# Nanobody design against an Actinoplanes STAS domain protein

The target was a STAS domain-containing protein from Actinoplanes, and the sequence used may represent just one domain of it.

Target sequence: MVVERTPESCLRVQVTRTGPALVCIAVAGELDLDTAGVLAGRVRDALGLIQPDTMLLDLEKLEFIDVAGVRTLYELHAAAAAVDCTLVIRHAPRTTRWILSVLGLDELFALADRRQRHPEPGS

Starting nanobody (VHH) sequence: QVQLQESGGGLVQPGGSLRLSCAASGSIFSGNNMGWYRQVPGKERELVATIFRNGVTYFADSARGRFTISRGNAKNTVYLQMNNLKPEDTAVYYCWSRKKGPGDIETWGQGTQVTVSS

Here is the predicted structure of the unmutated complex.
């Protein structure tokens, strides 16, 4: 028996408007070549529909990311910047943060919430 | 005082085309993102297309592939070219603008009726 998987079943994206100019995009699952389009579509729709000043990409529940996933994040940061929106990464897992730092992308994504390094217990 | 003025609406047969225009003050035109919403009576306004101040465009799914949006700098005007019109495109179309940042201000036009009827 072969169960057909869709990109939506392997990557889940939830968009929440948390302020008049602020959008949070929660990403769960696996970000790779096959699923990147799901995230890209949701981000571009939010940029056009909401036109936020800041987009918080919450990676707390991201389970996997590869080179294609990182390239997608880079391209989406550029797409957001092109319309005066700063894309910021929050709650990135340790391995994801390390990959981004090794590639010199930590400043690009404004890993500005230094509290990402210290997730609060019981929160 | 009217800062956005729409024109170009009307009655058209399915499959036809219309071009909407939105004339704006120079400060709105150069400093703002601009675009179009539409509204069917009794329903929420929905975004149709945006043209950002740097020229980047966005289209709602219902418009993508059929509509184009552009800026005419000589007349401080934003255009919405609507092709292959369908009855479900019938609505009042509103020009819209937004200045991002502190003091974020939205401005709306008065609306122009588009009717697509066989």
């Amino acid at each position: 028996m072969v169960v057909e998987r869709t990109p939506e079943s392997c990557l889940r994206v939830q968009v929440t408007r948390t302020g008049p100019a602020l959008v949070c995009i929660a990403v769960a699952g696996e970000l790779d070549l096959d699923t990147a389009g799901v995230l890209a579509g949701r981000v571009r729709d939010a940029l056009g529909l909401i036109q936020p000043d800041t987009m918080l990409l919450d990676l707390e529940k991201l389970e996997f990311i590869d080179v294609a996933g990182v390239r997608t994040l880079y391209e989406l940061h550029a797409a957001a910047a092109a319309v005066d929106c700063t894309l910021v990464i929050r709650h990135a897992p340790r391995t994801t943060r390390w990959i981004l730092s090794v590639l010199g992308l930590d400043e690009l994504f404004a890993l500005a919430d230094r509290r990402q390094r210290h997730p609060e217990p019981g929160s | 005082q009217v800062q956005l003025q729409e024109s170009g609406g009307g009655l058209v047969q399915p499959g036809g085309s219309l071009r909407l225009s939105c004339a704006a003050s120079g400060s709105i035109f150069s400093g703002n993102n601009m675009g179009w919403y539409r509204q069917v009576p009794g329903k929420e306004r929905e975004l149709v297309a945006t043209i950002f101040r740097n020229g980047v465009t966005y289209f709602a799914d219902s418009a993508r592939g059929r509509f184009t949006i552009s800026r005419g700098n000589a007349k401080n005007t934003v255009y919405l070219q609507m092709n292959n019109l369908k009855p479900e495109d019938t609505a009042v179309y509103y020009c819209w603008s937004r200045k991002k940042g502190p003091g974020d201000i939205e401005t709306w036009g008065q609306g122009t009726q588009v009717t697509v009827s066989s």

The target site comprised helical residues R44, D45, L47, G48, L49, I50, A82 and V83, together with loop residues Q51, D53 and D84. Numbering runs sequentially along each chain and follows no antibody scheme. All structures and binding outcomes here were computed, not measured. Every replacement was made in the binder, on the best design so far.

## 1. V56I and K100G

This variant scored below the starting design. In CDR2, V56 had rested against target V83. In CDR3, K100 had lain along target Q51 and D53 and hydrogen-bonded to the backbone of P52, V83 and D84. Glycine cannot reach that way, but the variant had no reliable pose, and neither replacement was tested alone.

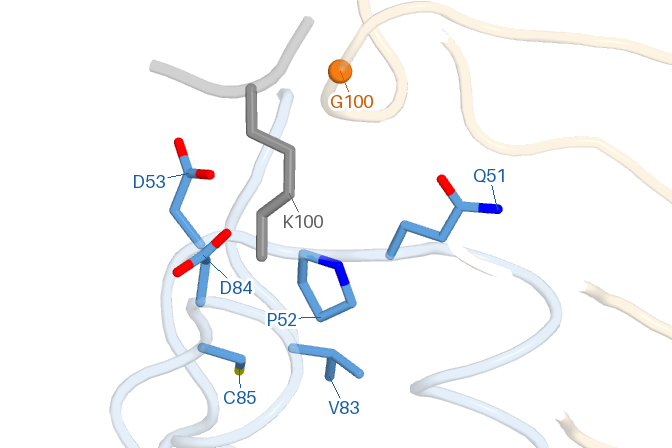
K100G near target Q51, P52, D53, V83 and D84, with the old side chain gray, the new one orange and the target blue, as in all close-ups. In every panel, a dashed line is a polar contact in that particular model; a bond that most other predictions lack is treated as absent in the text.

## 2. Y58R

Y58R was predicted to destabilize the complex greatly. This CDR2 tyrosine had covered target R44, D45 and G48 and hydrogen-bonded to D45. No trustworthy pose emerged for arginine, which might pair with D45 but lacks the ring and would bring positive charge near R44.

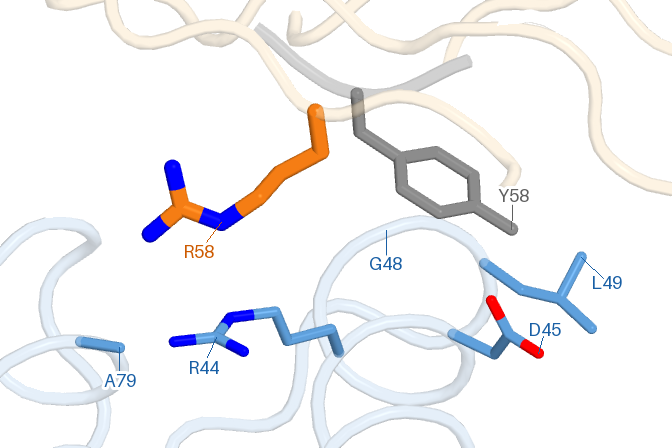
Y58R with target R44, D45, G48 and L49.

## 3. N33L and Y58F

The calculation strongly disfavored this pair and left its placement uncertain. Leucine could not replicate the hydrogen bond from CDR1 residue N33 to target Q51, and phenylalanine lacked the hydroxyl that Y58 offered target D45. Either loss could have mattered.

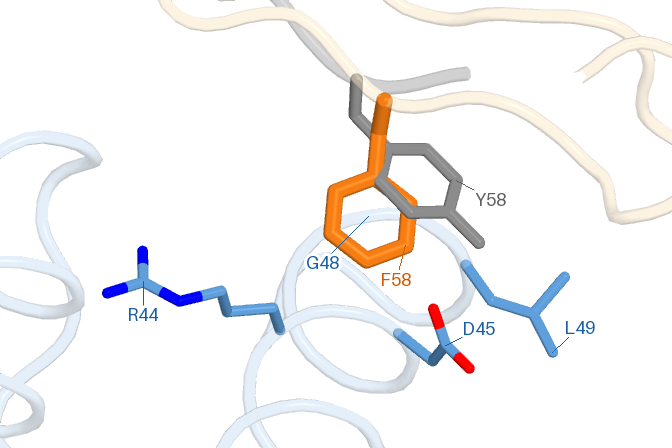
Y58F with target R44, D45, G48 and L49.

## 4. R98H

Predicted binding was reduced with R98H. The CDR3 arginine had leaned on target Q51 and hydrogen-bonded to the backbone of target I50 and Q51. Histidine is shorter and usually neutral, so it may have served those backbone groups poorly, although no dependable pose was available to check.

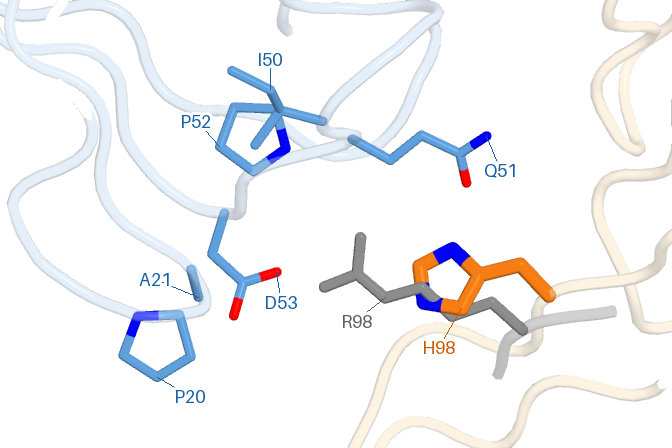
R98H with target I50, Q51, P52 and D53.

## 5. F52Q and N54F

This variant scored far below the starting design. In CDR2, F52 had sat against target Q51 and V83, while N54 hydrogen-bonded to the backbone of target A82. The pair put a polar group in place of a ring and a ring in place of a hydrogen-bond donor. With the pose unresolved, their effects could not be separated.

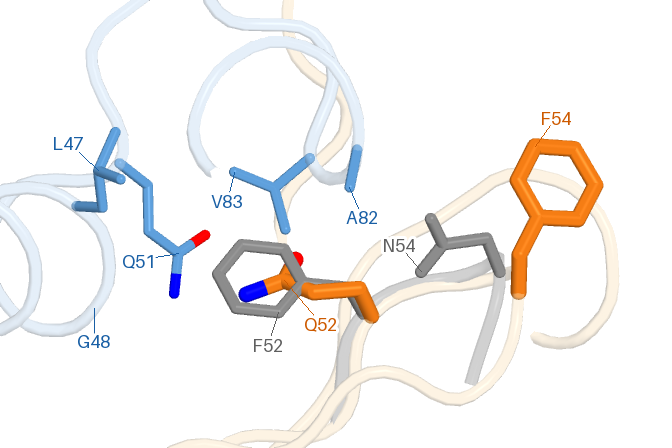
F52Q and N54F laid onto the earlier design's pose, with target L47, G48, Q51, A82 and V83.

## 6. R98Y

R98Y was strongly disfavored by the calculation, which could not place the binder with confidence. A rigid tyrosine probably could not mimic the flexible, positively charged donor that arginine had presented to the backbone of target I50 and Q51.

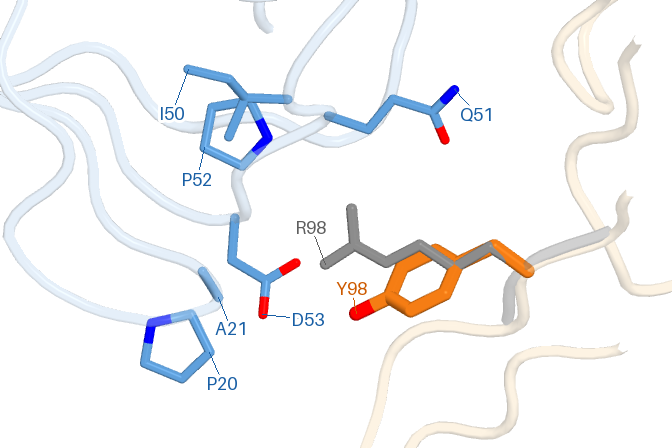
R98Y laid onto the earlier design's pose, with target I50, Q51, P52 and D53.

## 7. R98G

With R98G, predicted binding was sharply reduced, and the pose was again uncertain. Glycine removed the side chain that had reached target I50 and Q51. Since both rings and glycine fared poorly, the likely problem was losing arginine, more than crowding.

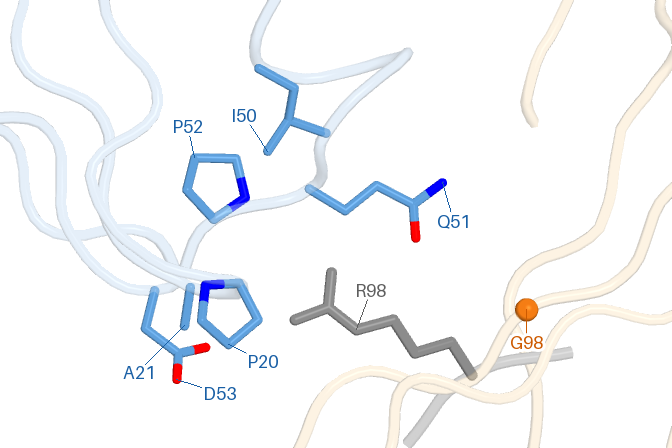
R98G with target I50, Q51, P52 and D53.

## 8. N33H and R98T

Together these replacements were predicted to destabilize the complex severely. Both original residues had hydrogen-bonded to target Q51, with R98 also reaching target I50. Histidine and threonine can form hydrogen bonds, but with different geometry and reach. No reliable pose showed which change mattered more.

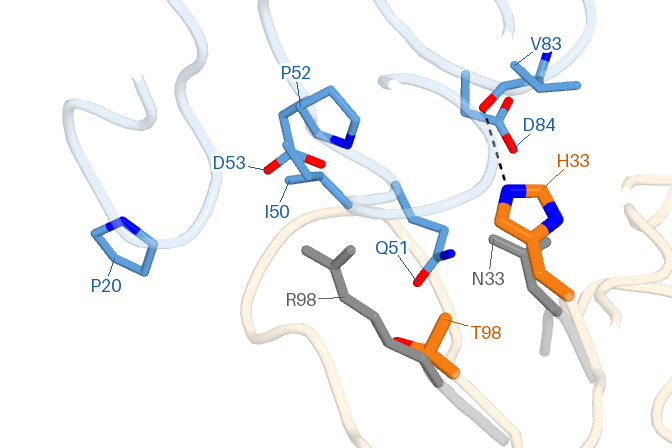
R98T and N33H with target I50, Q51, P52, D53, V83 and D84.

## 9. N54Q

N54Q scored above the starting design and became the best design so far. Asparagine had hydrogen-bonded to the backbone of target A82. Glutamine, one methylene longer, instead touched target V83 and hydrogen-bonded to D84. That combination of nonpolar and polar contact plausibly outweighed the loss of both the A82 bond and binder R98's packing against target Q51.

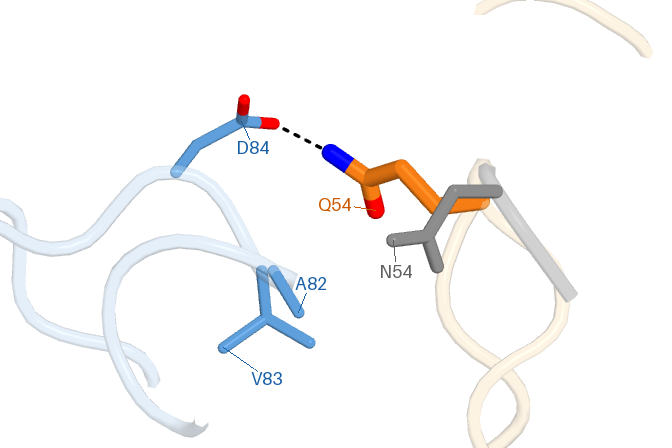
N54Q with target A82, V83 and D84.

## 10. F52L

On the N54Q background, F52L greatly reduced predicted binding. Leucine still touched target Q51 and V83, but other contacts vanished: binder L47 with target L49, binder W96 with target Q51, and binder T50's hydrogen bond to the backbone of target G48. The larger ring may have held the surrounding interface in position.

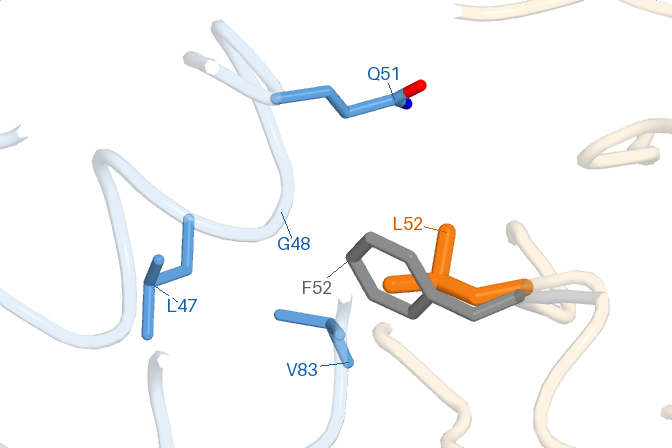
F52L with target L47, G48, Q51 and V83.

## 11. R98L and K100Y

The calculation strongly disfavored this variant and gave no dependable pose. Both CDR3 residues had hydrogen-bonded to the target's backbone, and K100 had also formed a salt bridge with target D53. Removing both charges ended a possible repulsion between R98 and target R17, but any relief was apparently too small to compensate.

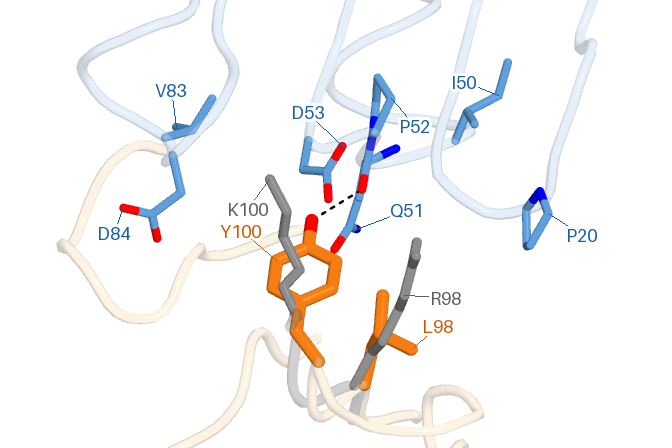
R98L and K100Y with target I50, Q51, P52, D53, V83 and D84.

## 12. F52G

F52G scored far below the best design so far. Glycine left no side chain to cover target Q51 and V83 and may also have loosened CDR2. The binder's position could not be established.

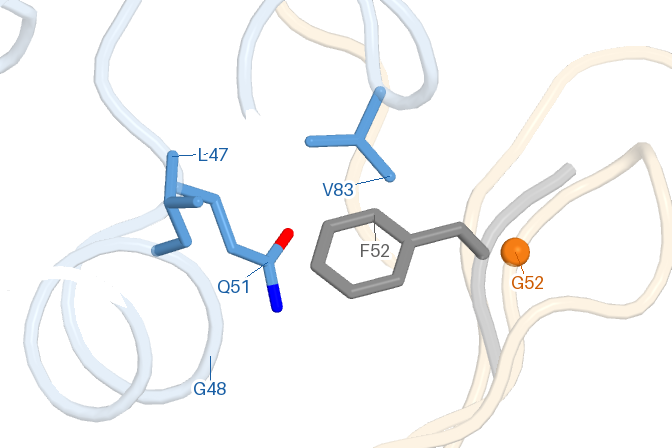
F52G laid onto the earlier design's pose, with target L47, G48, Q51 and V83.

## 13. F52R

A large destabilization of the complex was predicted for F52R. Arginine offered bulk, but its charge was probably a poor match for the uncharged target Q51 and V83 that phenylalanine had covered. This pose, too, remained unresolved.

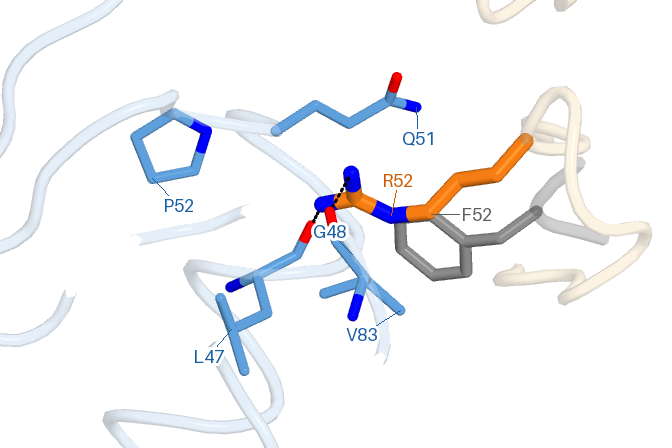
F52R with target L47, G48, Q51, P52 and V83.

## 14. F52Y

Predicted binding fell steeply with F52Y. Tyrosine kept the contact with target V83, touched target L47 and hydrogen-bonded to its backbone, but no longer lay against Q51. Accommodating the hydroxyl may have shifted the ring, a reminder that a new hydrogen bond need not be a net gain.

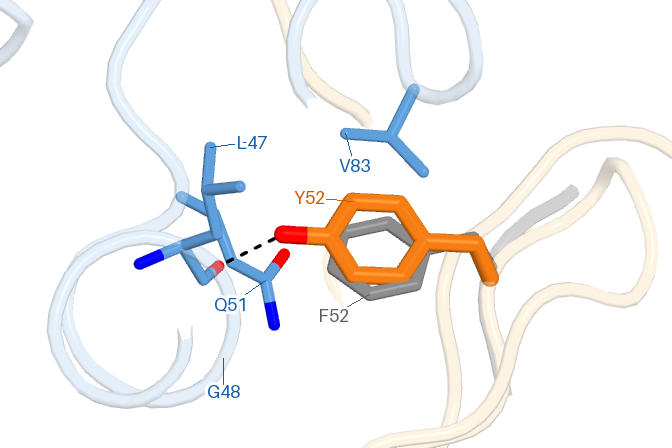
F52Y with target L47, G48, Q51 and V83.

## 15. V56F and R98Q

This pair was heavily disfavored by the calculation. Phenylalanine added bulk where valine had met target V83, and glutamine shortened and neutralized the side chain bonded to the backbone of target I50 and Q51. The result matched the other R98 variants, but the pose was unreliable and V56F's share was unknown.

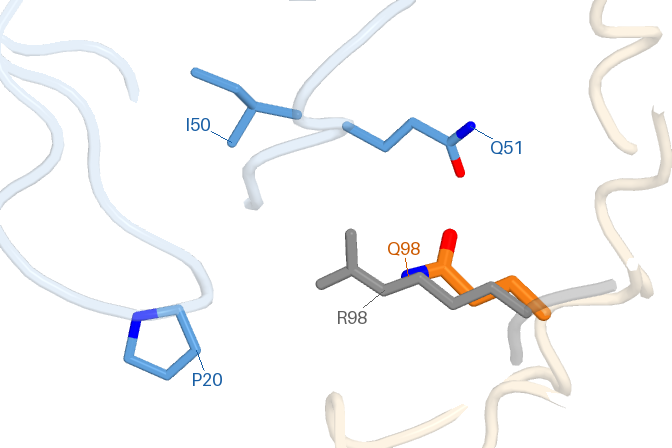
R98Q laid onto the earlier design's pose, with target I50 and Q51.

## 16. F59E and E106D

This variant was predicted to stabilize the complex, and both replacements were carried forward. Neither position 59 in CDR2 nor 106 in CDR3 consistently touched the target, before or after. Elsewhere, binder K100 gained a hydrogen bond to the backbone of target Q51, while losing its packing there and its bond to the P52 backbone. Binder R98 was no longer close to target R17. The effect may have been indirect, as the contacts did not clearly explain it or single out either replacement.

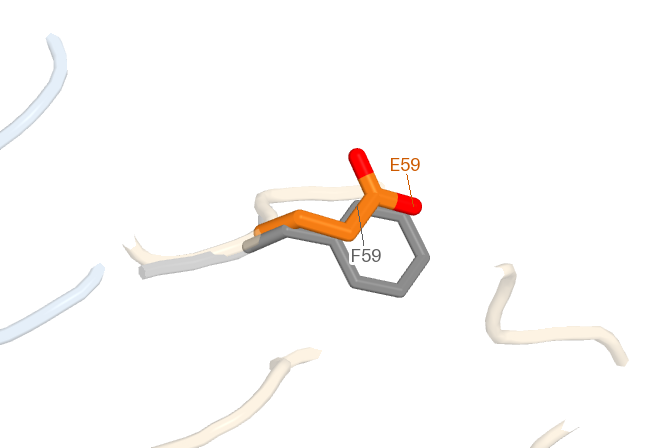
F59E, with no target residue close enough to be drawn.

## 17. T50L

Predicted binding improved with T50L, which was kept. In CDR2, threonine had hydrogen-bonded to the backbone of target G48. Leucine instead nestled against G48 and Q51, while binder N33 lost its packing against Q51 but kept its hydrogen bond. Glycine leaves a helix surface open, and a larger nonpolar side chain may have filled that space better.

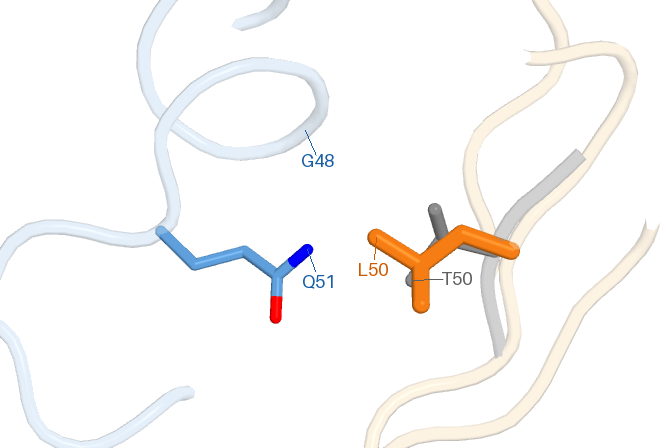
T50L with target G48 and Q51.

## The best design overall

The best design carried T50L, N54Q, F59E and E106D. It scored far above the start, and its interface was modelled with confidence.

Final nanobody sequence: QVQLQESGGGLVQPGGSLRLSCAASGSIFSGNNMGWYRQVPGKERELVALIFRQGVTYEADSARGRFTISRGNAKNTVYLQMNNLKPEDTAVYYCWSRKKGPGDIDTWGQGTQVTVSS

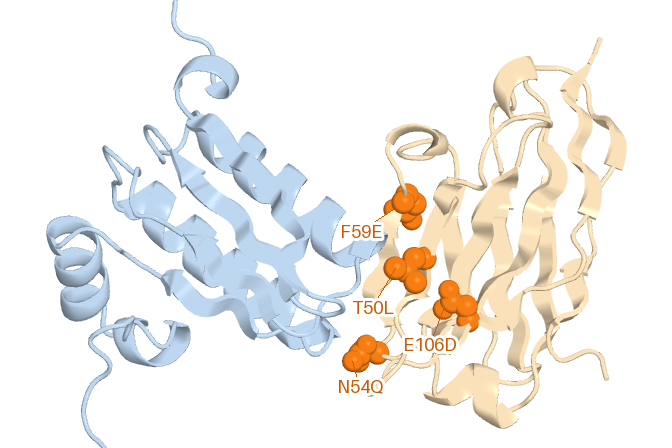
The final complex, with the target pale blue, the binder pale orange and side chains that differ from the start as orange spheres.

## What this target wants from a binder

The predictions favored surrounding target Q51, with binder L50, F52 and W96 against it and N33 and K100 hydrogen-bonded to it. Binder F52, Q54 and V56 covered target V83, while Q54 supplied a hydrogen bond and R53 a salt bridge to target D84. Along the helix, binder L47 met target L49, and Y58 spanned target R44, D45 and G48. Target D45 accepted a hydrogen bond from binder Y58 and paired with R64, although binder D61 placed a like charge nearby.

The clearest predicted preferences in the binder were nonpolar leucine over threonine at 50, a plain phenylalanine ring at 52, the longer amide at 54, tyrosine over arginine at 58, and arginine at 98. R98 was not among the final design's contacts, yet every variant that replaced it had scored lower. The calculation argued against shrinking, charging or hydroxylating F52 and against giving up R98. Evidence for keeping N33, V56 and K100 was weaker, as was that for adopting E59 and D106, because those positions changed only in pairs.